# Editing a minibinder against D-alanyl-D-alanine dipeptidase

The target is D-alanyl-D-alanine dipeptidase from Bacillaceae.

Target sequence: MNDNHEALVAIQDLGESSIIDSPQYRKLGLSGALSRSLVRQGVGEKLVKAANLLPDEYSLVVWDGWRPYEVQKAIFDDYYSKLEHEHTGLTKDQLYEKTMKFVSPPSVDQGEPAPHITGGSVDLGILNESGALLDFGTEFDDFTEKSRTRYYEEQLEQGHKLSPQEQNALENRRLLYHVMGNSGFSNYFEEWWHFDYGNQWWAVSYQEPLAIYGLTNI

Starting binder, the first baseline: SIVEELEELKAEVDRRDFEELVEELEEIIEEFIEEDGDDGDDTIRFAADIIAEVLDRGREMLLMAIRYLIIKIRNGKKASQILKGLKNFLHRR

In silico complex, binder last:
């Protein structure tokens, strides 16, 4: 497994006032959730670049970065429990497989670590000049088709018209996509908020021969 | 070679019928498994799961799967390792 051993750094320590840390899994009370989001040093540098590409009044808001094993397990177990309540006739193995379609199991396997456990992933949005979140058309962690990064573009390609609110959401998704992409991140096409650098998803997106970030812990 | 076939398929992802592209990917994966000789039941199951996931997720996932295969096959890993890894890569939440 490939890992360059860059340190994890706190979002608050990047020295950039236009990057706001808002760790969502701590707010949800998940076991092991950090009170300060962490990212690899290279991710932090690229976040500063992305923030400087925004309009002067705007800020990035970071909802999640490095996700320790315990937090990944908590997310997995929470979703497993929701599916168990929704699907009372399934076996344990069937529930496990259904959960895995949406949430990677917690793993110490160094071969294919989940993106966030590498420190190479960040989930984020944009705040306007008054500190209010821009409208992206869904909330963070909305696990529906509408959260696909190109959902509104796909609607236009199918001949549908967008409402003024939907047009605004499309423009805000494009803003986030472009400032992050121009800073060296790749986007996960199912999630408008999720961006990667240096991990496996980033390497495949840019056709790099190897990831530079692997499984990591504090 | 398997990599040459994958590169040709990759170049066509935006131009050709999606279901035809997925059928061709499936054929290339089957050819890869056969040439590699690592054709246990788990390897075949991983391949089937990958095809099902690509069908469900569309052209973006197809392109990512092709790119992943090209990279890993060039790195000389066995079919079972590559297809297990790709299955895990596709379930990345």
């Amino acid at each position: 497994m490939n890992d360059n051993h860059e340190a994890l750094v706190a979002i608050q320590d990047l020295g950039e006032s236009s990057i706001i840390d808002s760790p969502q899994y701590r707010k949800l009370g998940l076991s092991g959730a950090l009170s300060r989001s962490l990212v690899r040093q290279g991710v932090g540098e690229k976040l500063v670049k992305a923030a400087n590409l925004l309009p002067d009044e705007y800020s990035l808001v970071v909802w999640d970065g490095w996700r320790p094993y315990e937090v990944q397990k908590a997310i997995f177990d929470d979703y497993y429990s929701k599916l168990e309540h929704e699907h009372t006739g399934l076996t344990k193995d069937q529930l496990y497989e259904k959960t895995m379609k949406f949430v990677s199991p917690p793993s110490v396997d160094q071969g294919e670590p989940a993106p966030h456990i590498t420190g190479g992933s960040v989930d984020l949005g944009i705040l306007n000049e008054s500190g209010a979140l821009l409208d992206f058309g869904t909330e963070f962690d909305d696990f529906t088709e509408k959260s696909r990064t190109r959902y509104y573009e796909e609607q236009l390609e199918q001949g549908h018209k967008l409402s003024p609110q939907e047009q605004n959401a499309l423009e805000n998704r494009r803003l986030l996509y472009h400032v992050m992409g121009n800073s060296g991140f790749s986007n996960y096409f199912e999630e408008w908020w999720h961006f990667d650098y240096g991990n496996q998803w980033w390497a495949v997106s840019y056709q790099e021969p190897l990831a530079i970030y692997g499984l990591t812990n504090i | 070679s398997i990599v040459e076939e994958l590169e040709e398929l990759k170049a066509e992802v935006d131009r050709r019928d999606f279901e035809e592209l997925v059928e061709e990917l499936e054929e290339i994966i089957e050819e890869f498994i056969e040439e590699d000789g690592d054709d246990g039941d788990d390897t075949i199951r991983f391949a089937a799961d990958i095809i099902a996931e690509v069908l469900d997720r569309g052209r973006e996932m197809l392109l990512m799967a092709i790119r992943y295969l090209i990279i890993k096959i060039r790195n000389g890993k066995k079919a079972s390792q590559i297809l297990k890894g790709l299955k895990n890569f596709l379930h990345r939440r």

All structures and binding effects here are computed, not measured.

## Helix 4 and the binder's tail

Problem: How would the binder edits Glu60 to Pro, Ile71 to Glu and Arg92 to Asn change the interaction?

Solution: They are predicted to weaken it greatly, leaving no reliable pose. In the baseline, Glu60 forms a salt bridge with target Arg148, Ile71 rests against target Val204 and Pro209, and Arg92 pairs with target Asp196. Proline may distort helix 4, and glutamate probably suits the nonpolar patch poorly.

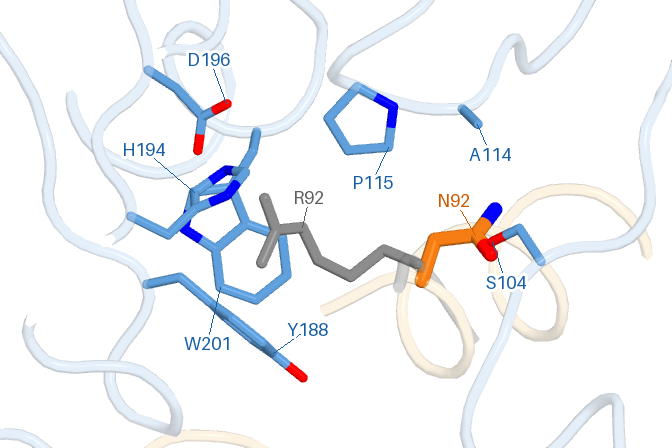
Arg92 to Asn on the baseline's pose, near target His194 and Asp196, with the old side chain gray, the new orange and target residues blue. Dashes in these pictures mark polar contacts in a single prediction; the text follows the consensus of the predictions, so the two can differ.

Problem: How would you characterise the impact of Glu53 to Lys and Arg92 to Asn on the bound state?

Solution: The modelled bound state is stabilised, and this mutant becomes the baseline. Asn92 trades arginine's salt bridge and packing for a hydrogen bond to the backbone of target Glu112. Binder Asn88 now meets that glutamate, while Arg93 settles against target Tyr188. Position 53 only grazes the target before and after, so the rearranged tail may explain the gain, though neither edit is isolated.

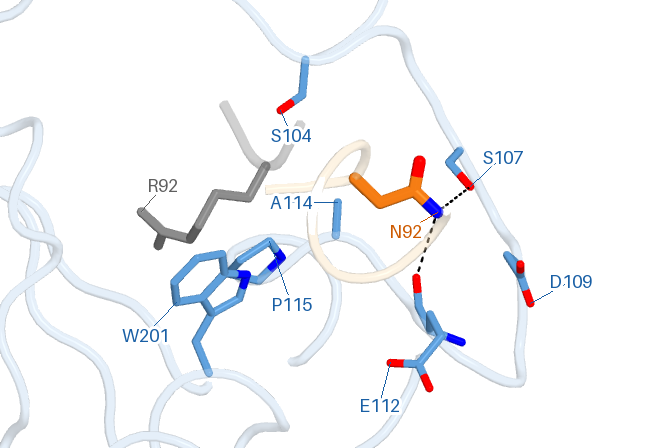
Arg92 to Asn, with target Glu112, Ala114 and Pro115.

Problem: How would Glu60 to Asp and Met64 to Leu change the binder's engagement?

Solution: Predicted engagement weakens sharply, with no dependable pose, so the baseline stays. Both edits preserve chemical class but shorten reach. Aspartate may fall short of target Arg148 and Phe189, and branched leucine may fit poorly where flexible Met64 lies against target Trp201, Val204 and Ser205.

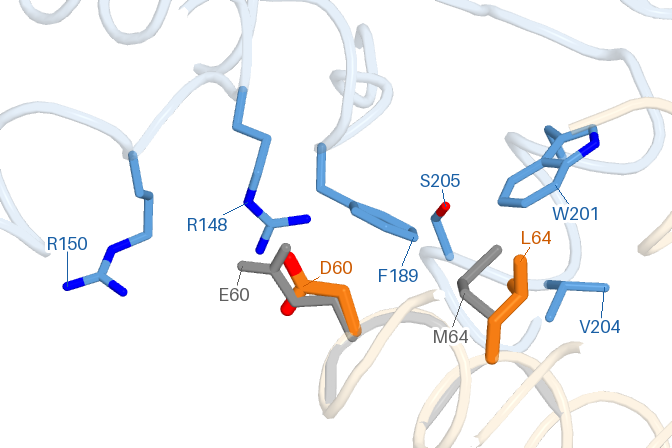
Met64 to Leu and Glu60 to Asp on the baseline's pose, with target Arg148, Phe189 and Trp201.

Problem: Does a mutant with Lys10 to Ile, Glu60 to Arg, Arg67 to Gly and Arg93 to Leu bind more tightly or more loosely than the baseline?

Solution: Far more loosely, by prediction; it has no convincing pose and is dropped. The edits remove side chains that hydrogen-bond to target Gln207 (Lys10) and Tyr188 (Arg93). Arg60 may also repel target Arg148, and glycine may loosen helix 4.

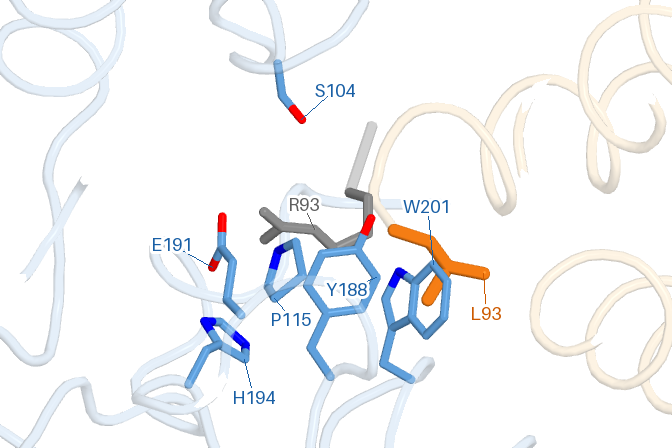
Arg93 to Leu on the baseline's pose, with target Ser104, Tyr188 and Trp201.

Problem: Do Glu60 to Phe, Gly85 to Lys, Asn92 to Tyr and Arg93 to Phe compromise binding?

Solution: Yes, predicted binding is severely compromised, and the baseline holds. Phenylalanine can supply neither Glu60's salt bridge nor Arg93's side-chain hydrogen bond, and bulkier residues at 85 and 92 might crowd target Glu112. Without a trustworthy pose, these explanations remain tentative.

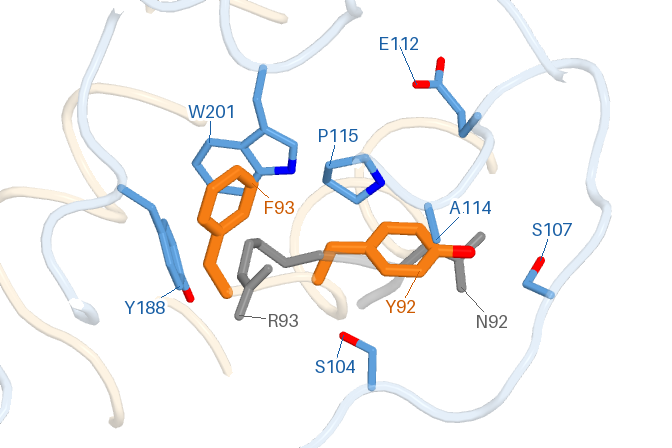
Asn92 to Tyr and Arg93 to Phe on the baseline's pose, with target Glu112, Tyr188 and Trp201.

## Around helices 3 and 4

Problem: Would Lys53 to Pro, Asp56 to Ser and Glu60 to Asn be a step backward?

Solution: Yes, computed binding worsens greatly, and the edits are discarded. Asn60 still touches target Phe189 but loses the salt bridge to target Arg148. Positions 53 and 56 have little contact to lose, although proline could disrupt helix 3.

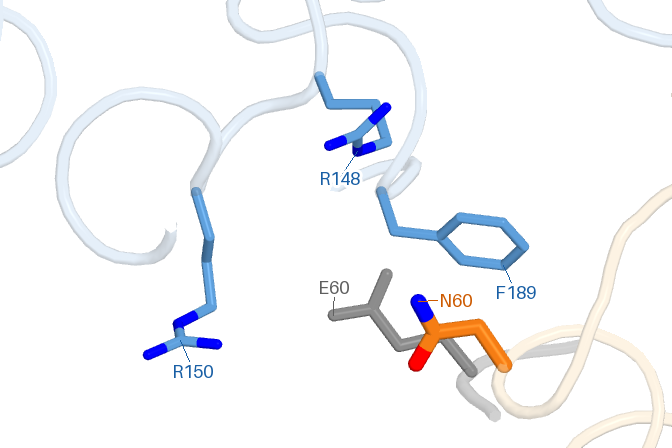
Glu60 to Asn, with target Arg148, Arg150 and Phe189.

Problem: How would Asp56 to Glu, Arg67 to Ala, Tyr68 to Trp and Arg93 to Ala change the interaction?

Solution: They are expected to weaken it greatly; no credible pose emerges, and none is kept. Alanine probably cannot replace Arg67 against target Val204 and Gln207, or Arg93 against target Tyr188 and Trp201. Tryptophan lacks the hydroxyl that Tyr68 offers target Glu112.

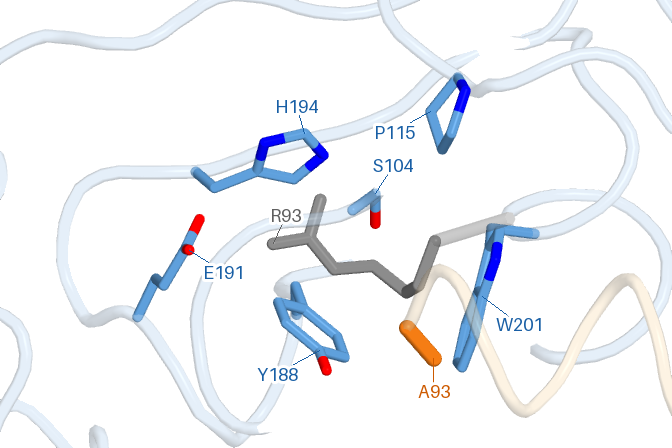
Arg93 to Ala on the baseline's pose, with target Tyr188 and Trp201.

Problem: What do Lys10 to His and Glu60 to Lys do to the bound state?

Solution: The modelled bound state is strongly destabilised, its pose uncertain, and the baseline stands. Lys60 would put a positive charge beside target Arg148, a plausible cause. Histidine may also miss Lys10's hydrogen bond to target Gln207.

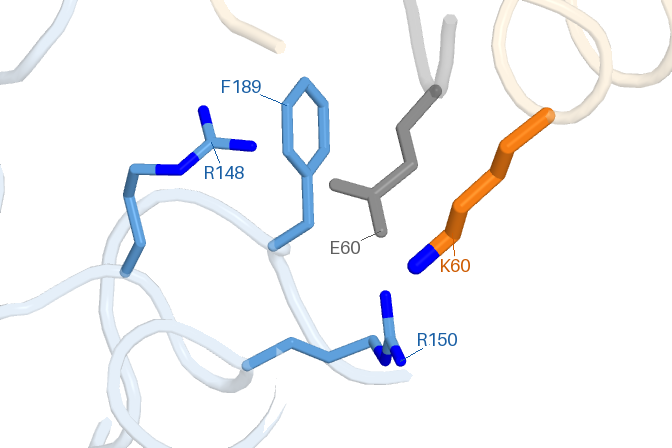
Glu60 to Lys, with target Arg148, Arg150 and Phe189.

## Helix 5 and the interface rim

Problem: How would Arg45 to Lys, Phe46 to Ala, Asn88 to Ile and Arg93 to Pro affect engagement?

Solution: They strengthen predicted engagement, and all enter the baseline. Ile88 gives up a hydrogen bond to target Asp109 but stays against target Glu112. Pro93 loses hydrogen bonds to target Ser104 and Tyr188 yet still lies against target Tyr188 and Trp201. Binder Arg67 gains a hydrogen bond to the backbone of target Ser205. Nonpolar packing and a stiffer tail may outweigh the lost bonds, though positions 45 and 46, which lack lasting target contacts, could contribute indirectly.

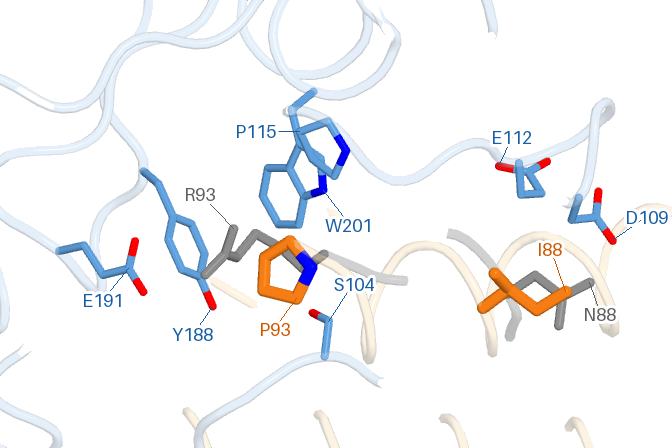
Arg93 to Pro and Asn88 to Ile, with target Asp109, Glu112, Tyr188 and Trp201.

Problem: With Ser80 to Ala, Leu83 to Ile and Leu86 to Ala, is binding tighter or looser?

Solution: It is predicted to be tighter, making this mutant the baseline. None of these helix 5 positions consistently touches the target before or after, so contacts do not explain the gain. The helix may sit differently within the binder.

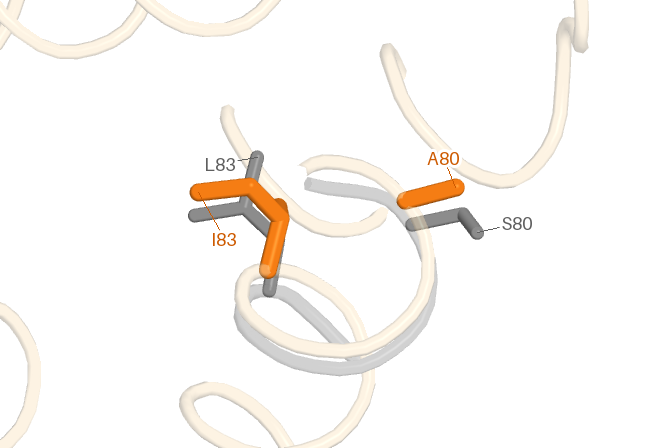
Ser80 to Ala and Leu83 to Ile, with no target residue close enough to draw.

Problem: Do Lys10 to Leu, Arg15 to Lys and Asp41 to Glu compromise binding?

Solution: No, computed binding is about the same, and the baseline is retained. Leu10 only brushes target Gln207, losing lysine's hydrogen bond, and binder Arg67 loses its bond to target Ser205. Positions 15 and 41 stay out of regular contact. Both bonds therefore seem dispensable, which casts more suspicion on Lys60 in the earlier mutant carrying His10.

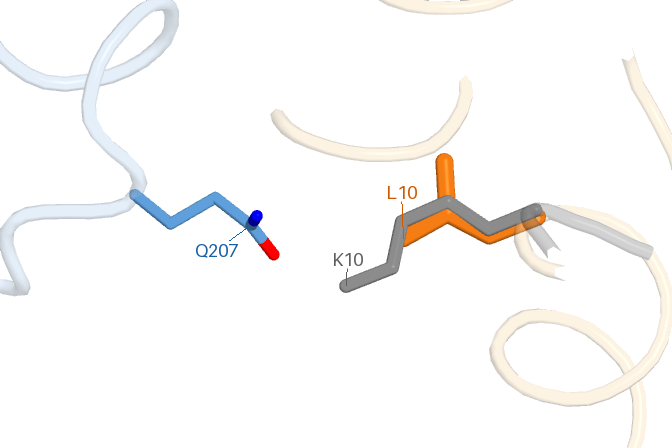
Lys10 to Leu, with target Gln207.

## Around target Trp201 and Val204

Problem: Would Arg67 to Pro, Tyr68 to Leu, Gly85 to Met and Phe89 to Leu be a step backward?

Solution: Yes, a large one in predicted binding, with no reliable pose, so the edits are dropped. Arg67, Tyr68 and Phe89 all meet target Val204, and Phe89 also covers target Gln200 and Trp201. Leucines may fill this space less well than aromatic rings, while proline probably kinks helix 4.

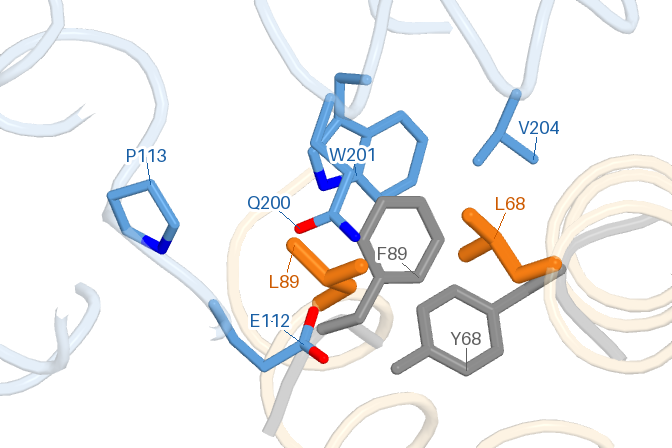
Phe89 to Leu and Tyr68 to Leu on the baseline's pose, with target Glu112, Trp201 and Val204.

Problem: How would Glu60 to Leu, Phe89 to Tyr and Asn92 to Asp change the interaction?

Solution: The computed interaction is far weaker, without a settled pose, and the baseline stays. Glu60 still touches target Phe189 in this baseline but no longer pairs with target Arg148, so losing that bridge cannot be the explanation. Tyr89's hydroxyl may fit poorly near target Trp201. Asn92 lies against target Ala114, where a negative charge might be unwelcome.

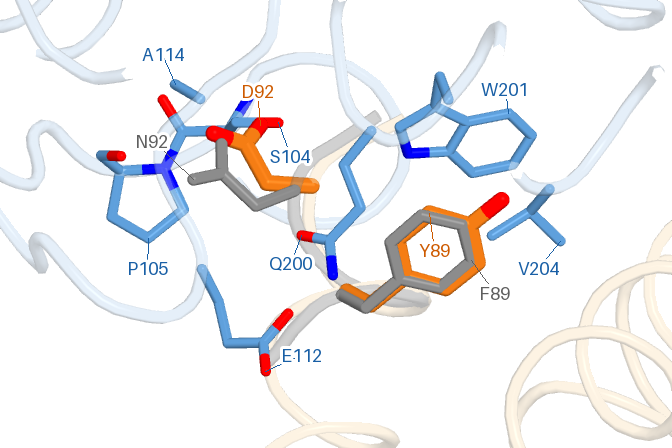
Phe89 to Tyr and Asn92 to Asp on the baseline's pose, with target Ala114, Trp201 and Val204.

Problem: How do Glu7 to Gln, Leu63 to Ile and Arg74 to Lys affect the bound state?

Solution: The modelled bound state is essentially unaltered, and the edits are not adopted. Neither the old nor the new side chains maintain target contacts, which probably explains why these mild changes are tolerated.

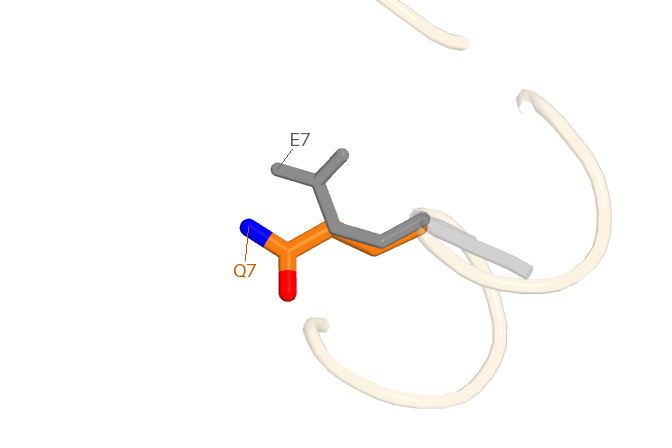
Glu7 to Gln, with no target residue close enough to draw.

Problem: How would Arg57 to Phe, Glu60 to Ala, Ile71 to Val and Phe89 to Tyr change engagement?

Solution: Predicted engagement falls steeply, with no dependable pose, and the baseline remains. Phenylalanine cannot reproduce Arg57's salt bridges to target Glu145 and Glu190. Ala60 and Val71 offer less surface to target Phe189 and Val204, respectively, and Tyr89 again adds a hydroxyl. Any of these could contribute.

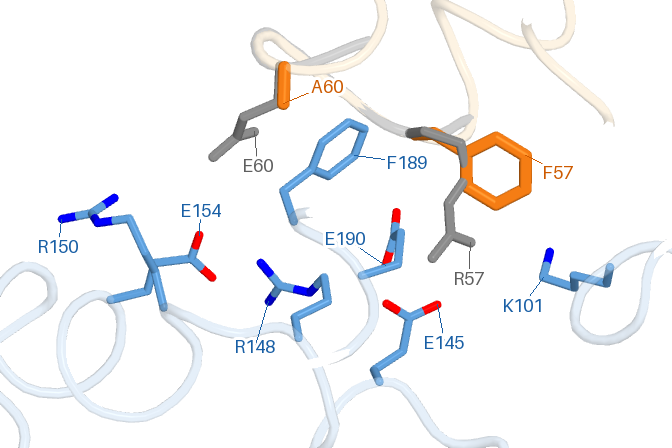
Arg57 to Phe and Glu60 to Ala on the baseline's pose, with target Glu145, Phe189 and Glu190.

## What this target wants from a binder

The best design carries Arg45 to Lys, Phe46 to Ala, Glu53 to Lys, Ser80 to Ala, Leu83 to Ile, Leu86 to Ala, Asn88 to Ile, Arg92 to Asn and Arg93 to Pro. It is predicted to bind far better than the start, with a confidently modelled interface.

Final sequence: SIVEELEELKAEVDRRDFEELVEELEEIIEEFIEEDGDDGDDTIKAAADIIAKVLDRGREMLLMAIRYLIIKIRNGKKAAQIIKGAKIFLHNP

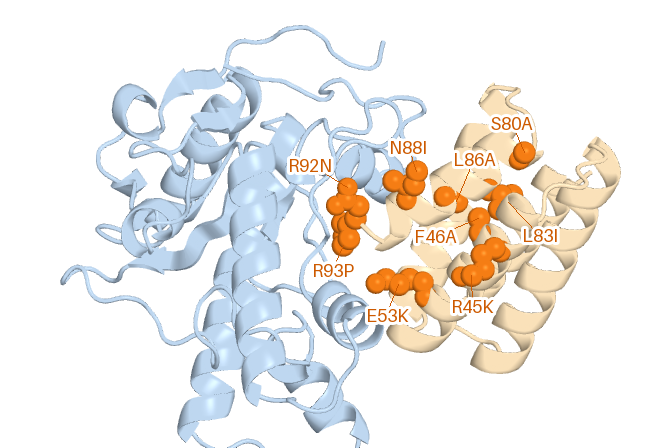
The final complex, with the target pale blue, the binder pale orange and side chains that differ from the start as orange spheres.

The predictions favor hydrophobic and aromatic side chains over target Trp201 and Val204, supplied by binder Met61, Met64, Tyr68, Ile71 and Phe89, with the long Arg67 alongside. Around this core, binder Arg57 pairs with target Glu145 and Glu190, binder Asp56 pairs with target Lys101, and binder Tyr68 hydrogen-bonds to target Glu112. Near the binder's C-terminus, they favor nonpolar Ile88 and compact Asn92 and Pro93, although each arrives with other edits.

They also favor keeping binder Glu60 against target Phe189. Every mutant replacing it fares far worse, but none changes it alone, and its salt bridge does not persist, so its role is unresolved. The predictions discourage prolines in helices 3 and 4 and combinations that trim or reshape the core side chains, while leaving more freedom at binder position 10 and away from the interface.